# Swapping residues in a nanobody against a BolA-like protein

The target is a BolA-like protein from Mesangiospermae.

Target sequence, possibly a single domain: MGVTKEQVESSLNSKLNPSHLEVTDISGGCGSSFAVEIVSEQFEGKKLLERHRMVNAALEEEMKEIHALSVKKAVTPEQWKKQQESNQSNPAA

Starting nanobody: QVQLVESGGGLVQAGGSLRLSCAASGFTISFNAMYWYRQAPGKEREWVAAIASDGSLTEYADSVKGRFTISRDNAKNTVYLQMNSLKPEDTAVYYCYVLLKGEYWGQGTQVTVSA

Folding the sequences together gives this model.
Amino acid sequence: MGVTKEQVESSLNSKLNPSHLEVTDISGGCGSSFAVEIVSEQFEGKKLLERHRMVNAALEEEMKEIHALSVKKAVTPEQWKKQQESNQSNPAA
Amino acid sequence: QVQLVESGGGLVQAGGSLRLSCAASGFTISFNAMYWYRQAPGKEREWVAAIASDGSLTEYADSVKGRFTISRDNAKNTVYLQMNSLKPEDTAVYYCYVLLKGEYWGQGTQVTVSA
Repeated sequence: MGVTKEQVESSLNSKLNPSHLEVTDISGGCGSSFAVEIVSEQFEGKKLLERHRMVNAALEEEMKEIHALSVKKAVTPEQWKKQQESNQSNPAA
Repeated sequence: QVQLVESGGGLVQAGGSLRLSCAASGFTISFNAMYWYRQAPGKEREWVAAIASDGSLTEYADSVKGRFTISRDNAKNTVYLQMNSLKPEDTAVYYCYVLLKGEYWGQGTQVTVSA
């Protein structure tokens, strides 16, 4: 029952070639619900909904076994770098 | 069971403002981008706005950019659409939407903008 975190990671790595990927089992370890944070150049020029659809398509087989999927973050490497800069620094430094 | 319930629609004069709310249940919006769509009579449903799960990115249709603001309050599991400088062409049923495993739509709230 369910899908492993590693299966989800493998499919996303293979299909979307992310530079950063974080997969969390949000079902308490049952493998039935996952949250995904993914950074990929393939999202360039894509709106948020299309990015989410790309993630769902990459996980088409896993979707047959899981109950829920949340795409917490789907950004380009440039957006990711910009977010990291905002989180890290006080501008006065 | 995922449910989205919109509220805040009504009749307003052109140039006026309305704030729509979308209360979500059966999932936490904190892990998902959320979306507003609208459908005018006799037209196809069209995308209006999107907001990332943490609010870090917002997106708007060109027809509403600068006038509408999407926001979220994850503690209340609610998404908002602030609509300013309303025009008669904004008249539509407004829908809240989320993509999880599948698509989920609210039942909609009517916005009518009179000249």

All structures and binding effects here are computed, not measured, and may be mistaken.

## F31L

What happens when leucine replaces phenylalanine at position 31, in the nanobody's CDR1 loop?

Result: The variant scores level with the starting design, which remains the incumbent. F31 rests against the target's I26 and K72, while leucine reaches only K72. The I26 contact therefore seems dispensable.

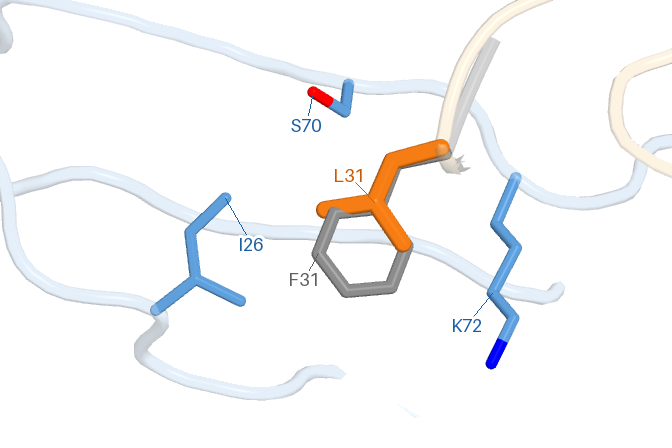
F31L, with the old side chain in gray, the new one in orange, and target residues I26, S70 and K72 in blue. Here and below, any dashes link polar atoms that lie close in one sampled model; some don't hold up in repeat predictions, and the text doesn't count them.

## L100I

How does isoleucine compare with leucine at position 100 in CDR3?

Result: L100I is a poorer predicted binder and is dropped. The residue's backbone hydrogen bond to target N56 gives way to a contact with target A68. Isoleucine branches closer to the backbone, which may hinder the loop shape that bond needs.

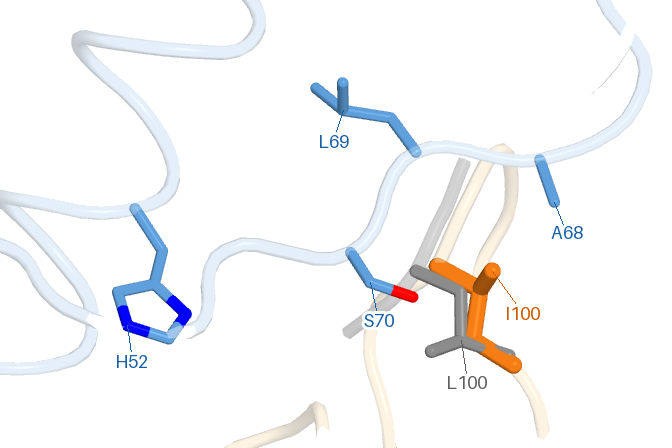
L100I beside target residues H52, A68, L69 and S70.

## L57E

What does a negative charge do in place of CDR2's L57?

Result: L57E scores above the incumbent and takes its place. Leucine lay against target L48, whereas glutamate forms a salt bridge with target R51 and a hydrogen bond with target Q79. Elsewhere, binder A33 gains contact with L48, and binder Y35 loses its hydrogen bond to the target's L49 backbone. A carboxylate probably suits this spot because it engages polar partners that leucine cannot.

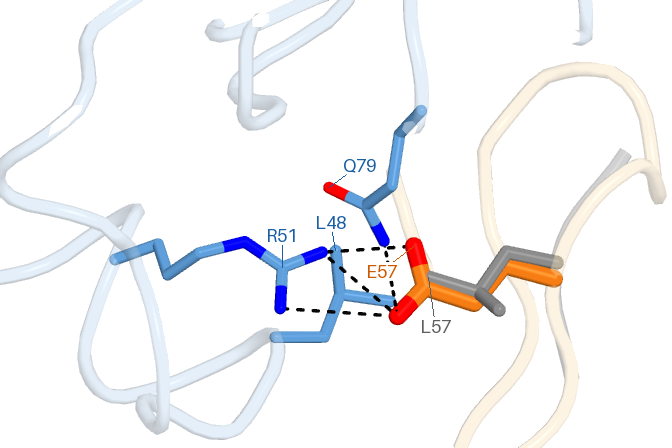
L57E with target residues L48, R51 and Q79.

## L99Y

With E57 carried forward, how does tyrosine fare at CDR3 position 99?

Result: This variant scores far below the incumbent. Leucine nestles among the target's helical residues L49, H52 and R53, but tyrosine meets only N56. Binder L100 and K101 also lose their hydrogen bonds to target N56 and M63, respectively. The larger ring may fit badly enough to disturb the loop.

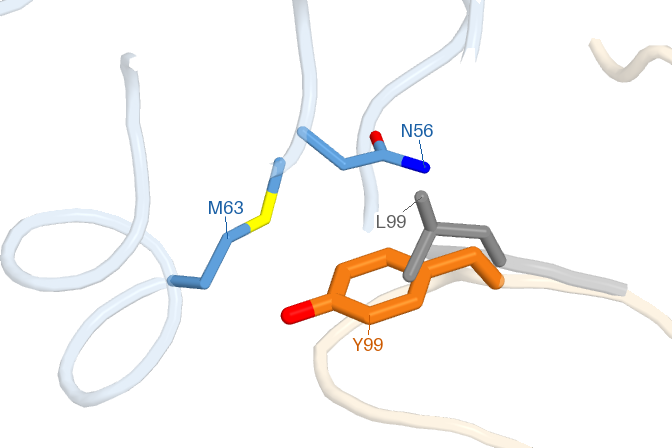
L99Y near target N56 and M63, with the old binder superimposed on the new pose.

## D54I and S56Y

What if two small polar CDR2 residues, D54 and S56, become isoleucine and tyrosine?

Result: The pair makes a much poorer predicted binder and is discarded. Isoleucine touches target K72 and K73 but cannot reproduce aspartate's salt bridge to K73. Serine only grazed target Q83, and tyrosine finds no lasting partner. The lost charge pair is a plausible cause, though neither swap is tested alone.

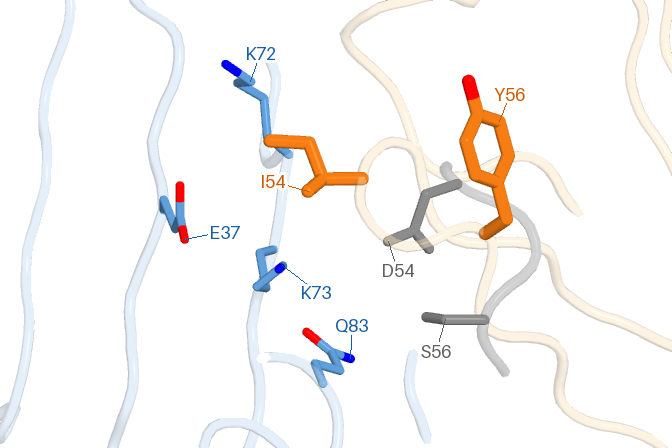
D54I and S56Y with target residues E37, K72, K73 and Q83.

## Y35E and E59Y

What comes of exchanging side chains between CDR1's Y35 and CDR2's E59?

Result: The variant lands far below the incumbent. Y35 had covered target L49, while E59 lay along target K47 and L48, hydrogen-bonded to the L48 backbone and paired with R51. The variant cannot be placed reliably on the target, so its contacts are unknown and neither swap can be singled out.

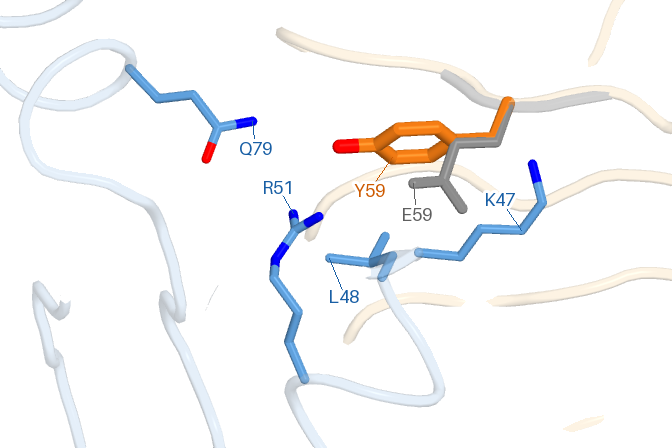
E59Y near target K47, L48, R51 and Q79, with the variant superimposed on the earlier design's pose.

## F31L and L100M

How does F31L in CDR1 do alongside L100M in CDR3?

Result: Together they give a better predicted binder, the new incumbent. Position 31 still touches target K72, and the backbone at 100 still bonds to target N56, so the contacts do not explain the gain. F31L was neutral earlier, which hints at methionine, although that was in a different background.

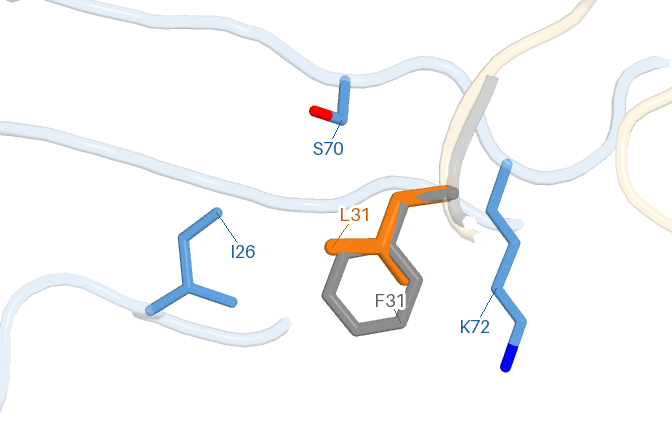
The F31L swap beside target residues I26, S70 and K72.

## G102Y

What happens when CDR3's G102 becomes a bulky tyrosine?

Result: G102Y scores above the incumbent and is kept, joining L31, E57 and M100. Neither residue at 102 makes a persistent contact with the target. Replacing a flexible glycine might steady the loop, but that is conjecture.

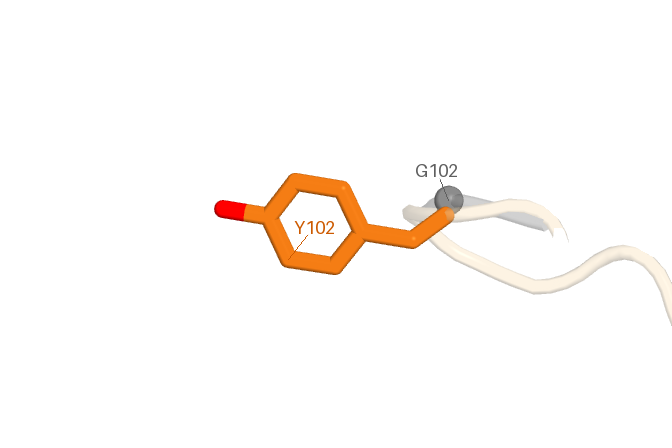
G102Y, with no target residue near enough to be drawn.

## I51V

Does trimming CDR2's I51 to valine matter?

Result: Predicted binding is essentially unchanged, and the incumbent keeps I51. Both side chains merely brush target L48, so the missing carbon probably contributes little.

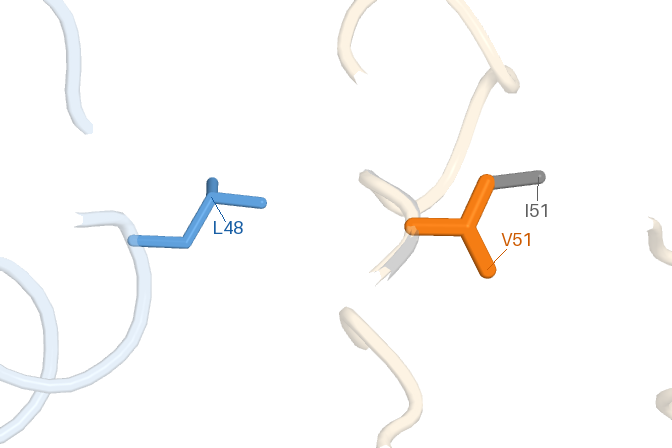
I51V next to target L48.

## L99Y beside M100 and Y102

How does L99Y fare now that CDR3 carries M100 and Y102?

Result: It is again a far poorer predicted binder, and leucine stays. Tyrosine retains target L49 and R53 and adds a hydrogen bond to target N56, but loses both the packing and the backbone hydrogen bond with target H52. That partner disappears in both L99Y variants, suggesting that leucine's fit against it matters.

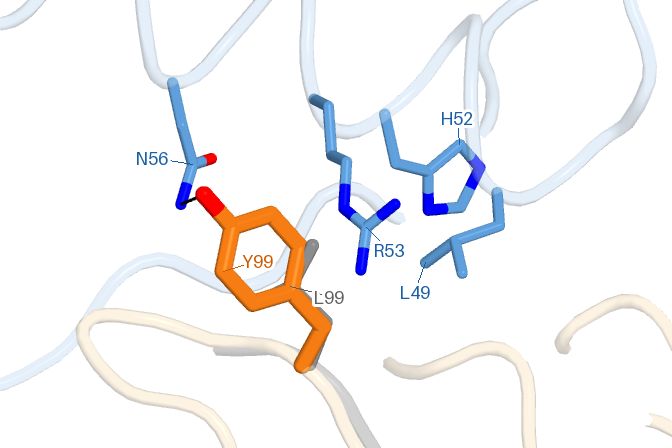
L99Y among target residues L49, H52, R53 and N56.

## E57Q and M100D

What if CDR2 gives up a charge through E57Q while CDR3 gains one through M100D?

Result: This combination scores far below the incumbent. Glutamine loses glutamate's contacts with target L48, R51 and Q79 and only skims K73. Aspartate meets target A68 and lacks the backbone bond to N56. Binder N32 also loses its hydrogen bond to target S70, and binder A52 parts from L48. Either swap, or both, could be responsible.

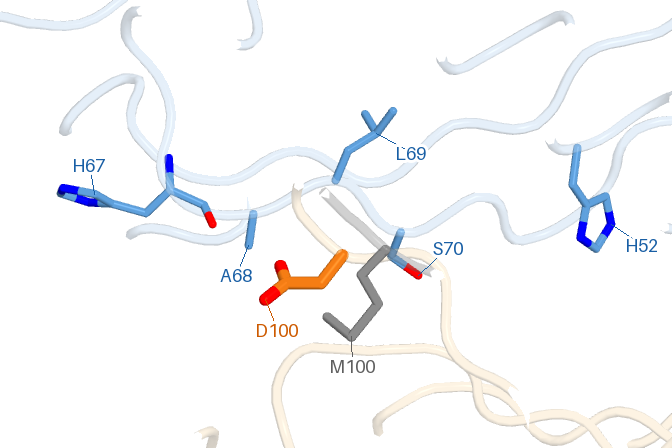
M100D with target residues H52, H67, A68, L69 and S70.

## L31E

What is the effect of glutamate at CDR1 position 31?

Result: L31E is a poorer predicted binder and is set aside. Like leucine, glutamate lies against target K72, but no salt bridge forms despite the opposite charges. Binder Y35 and L99 lose hydrogen bonds to target L49 and H52, and binder A52 leaves target L48, perhaps reflecting a small shift in the whole pose.

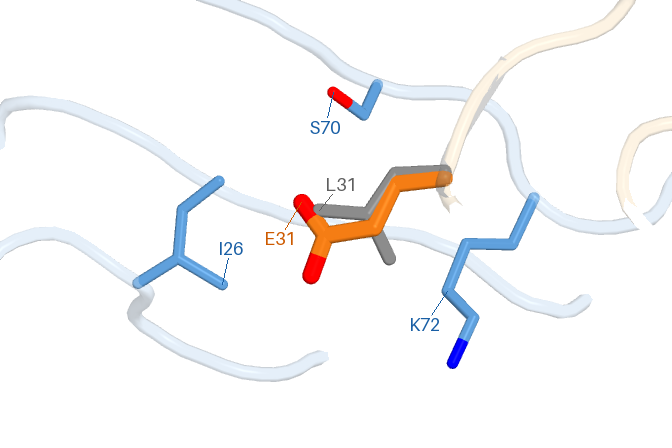
L31E near target residues I26, S70 and K72.

## M100L

What happens when CDR3 position 100 returns to leucine?

Result: The reversion scores below the incumbent, so M100 stays. This single swap shows that methionine contributes in its own right. Both residues make the backbone hydrogen bond to target N56, leaving the reason open, though an unbranched side chain may settle here more easily.

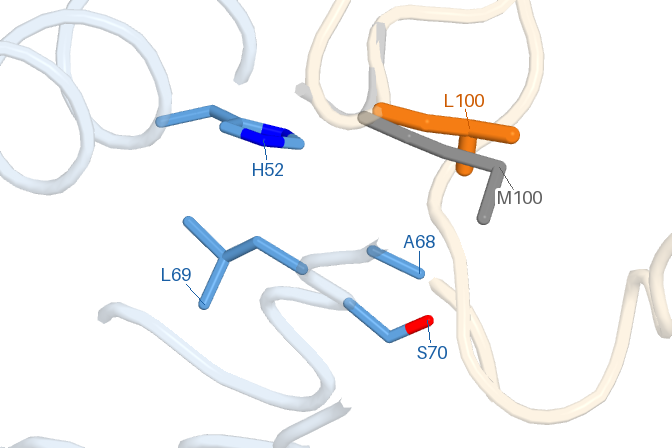
M100L beside target residues H52, A68, L69 and S70.

## E59Y and K101Y

How do tyrosines do in place of CDR2's E59 and CDR3's K101?

Result: They yield a much poorer predicted binder, and neither is kept. Y59 still touches target L48 and bonds to Q79, but gives up K47 and the hydrogen bond to the L48 backbone. Y101 leans on target N56 and M63, losing lysine's contact with H67 and its hydrogen bonds to the M63 and I66 backbones. Binder Y35, A52 and L99 lose interactions too. The missing bonds to the target's backbone may be the main cost, but the two swaps cannot be separated.

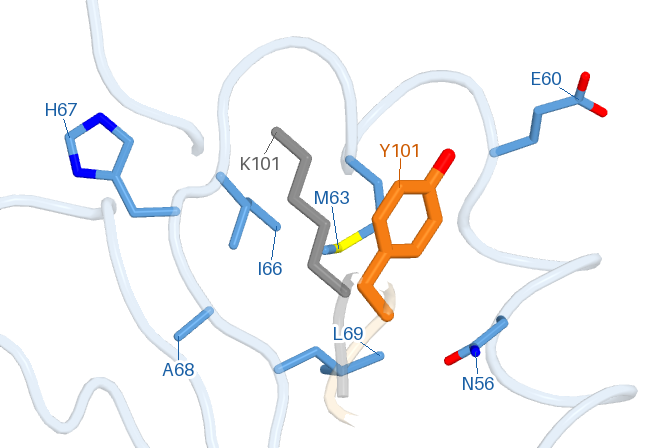
K101Y with nearby target residues, including N56, M63, I66 and H67.

## T58I

Does isoleucine in place of CDR2's T58 make a difference?

Result: The variant roughly ties with the incumbent, which keeps T58. Neither side chain has a stable partner on the target. Binder Y35's hydrogen bond to target L49 and binder A52's contact with target L48 both vanish, suggesting that these two interactions carry little weight.

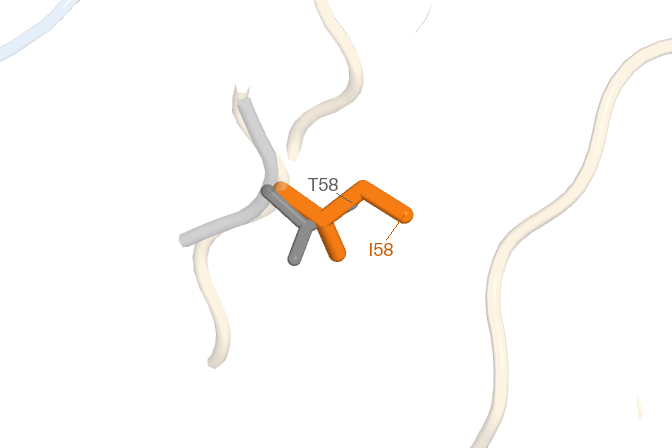
T58I, with no target residue close enough to show.

## L31W

How does tryptophan compare with leucine at CDR1 position 31?

Result: L31W scores below the incumbent and is dropped. The large ring keeps target K72 and also reaches I26, as the original phenylalanine did. These contacts do not account for the decline, but touching more of the target again brings no predicted benefit.

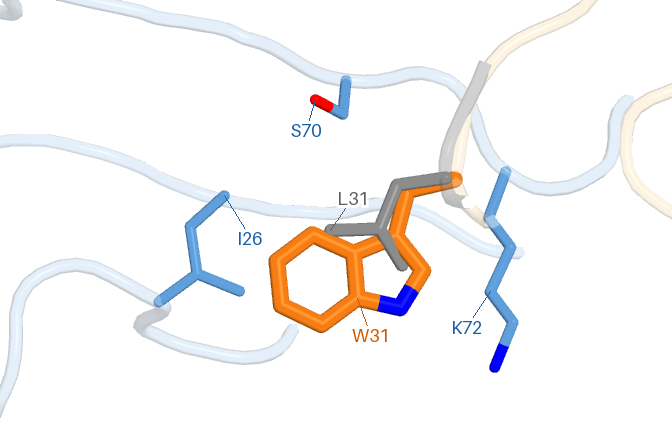
L31W with target residues I26, S70 and K72.

## The final design: F31L, L57E, L100M and G102Y

The best design carries these four swaps. It is a far better predicted binder than the starting nanobody, and its interface is modelled with confidence.

Final sequence: QVQLVESGGGLVQAGGSLRLSCAASGFTISLNAMYWYRQAPGKEREWVAAIASDGSETEYADSVKGRFTISRDNAKNTVYLQMNSLKPEDTAVYYCYVLMKYEYWGQGTQVTVSA

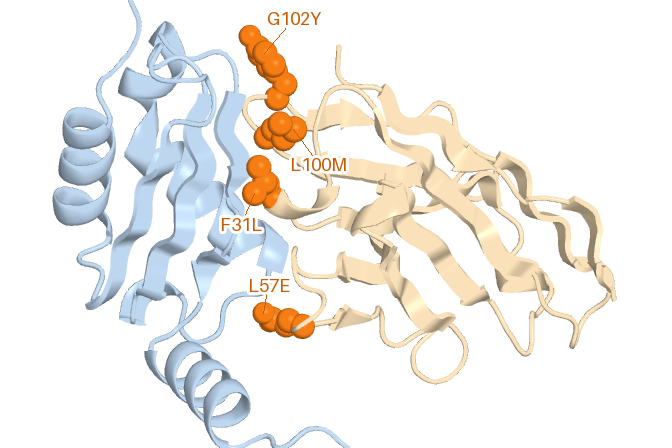
The final complex, with the target in pale blue, the binder in pale orange and the side chains changed from the start as orange spheres.

## What this target wants from a binder

The predictions favor an acidic CDR2. Glutamate at 57, facing target R51 and Q79, has the clearest support. Binder D54 pairs with target K73, and binder E59 holds target K47 and L48, though both were changed only in double swaps.

In CDR3, they favor leucine at 99 against target L49, H52 and R53, methionine at 100 with its backbone bonded to target N56, and tyrosine over glycine at 102. Lysine at 101, bonding to the target's M63 and I66 backbones, also looks worth keeping. Binder Y35 and Y97 cover target L49, while binder N32, S53 and E103 make polar links to target S70, K72 and R53, respectively, but none of these was tested alone.

At binder position 31, leucine or phenylalanine serves, while glutamate and tryptophan score lower. The predictions also argue against tyrosine at 99, isoleucine at 100, and paired swaps that trade the binder's charged contacts for neutral side chains.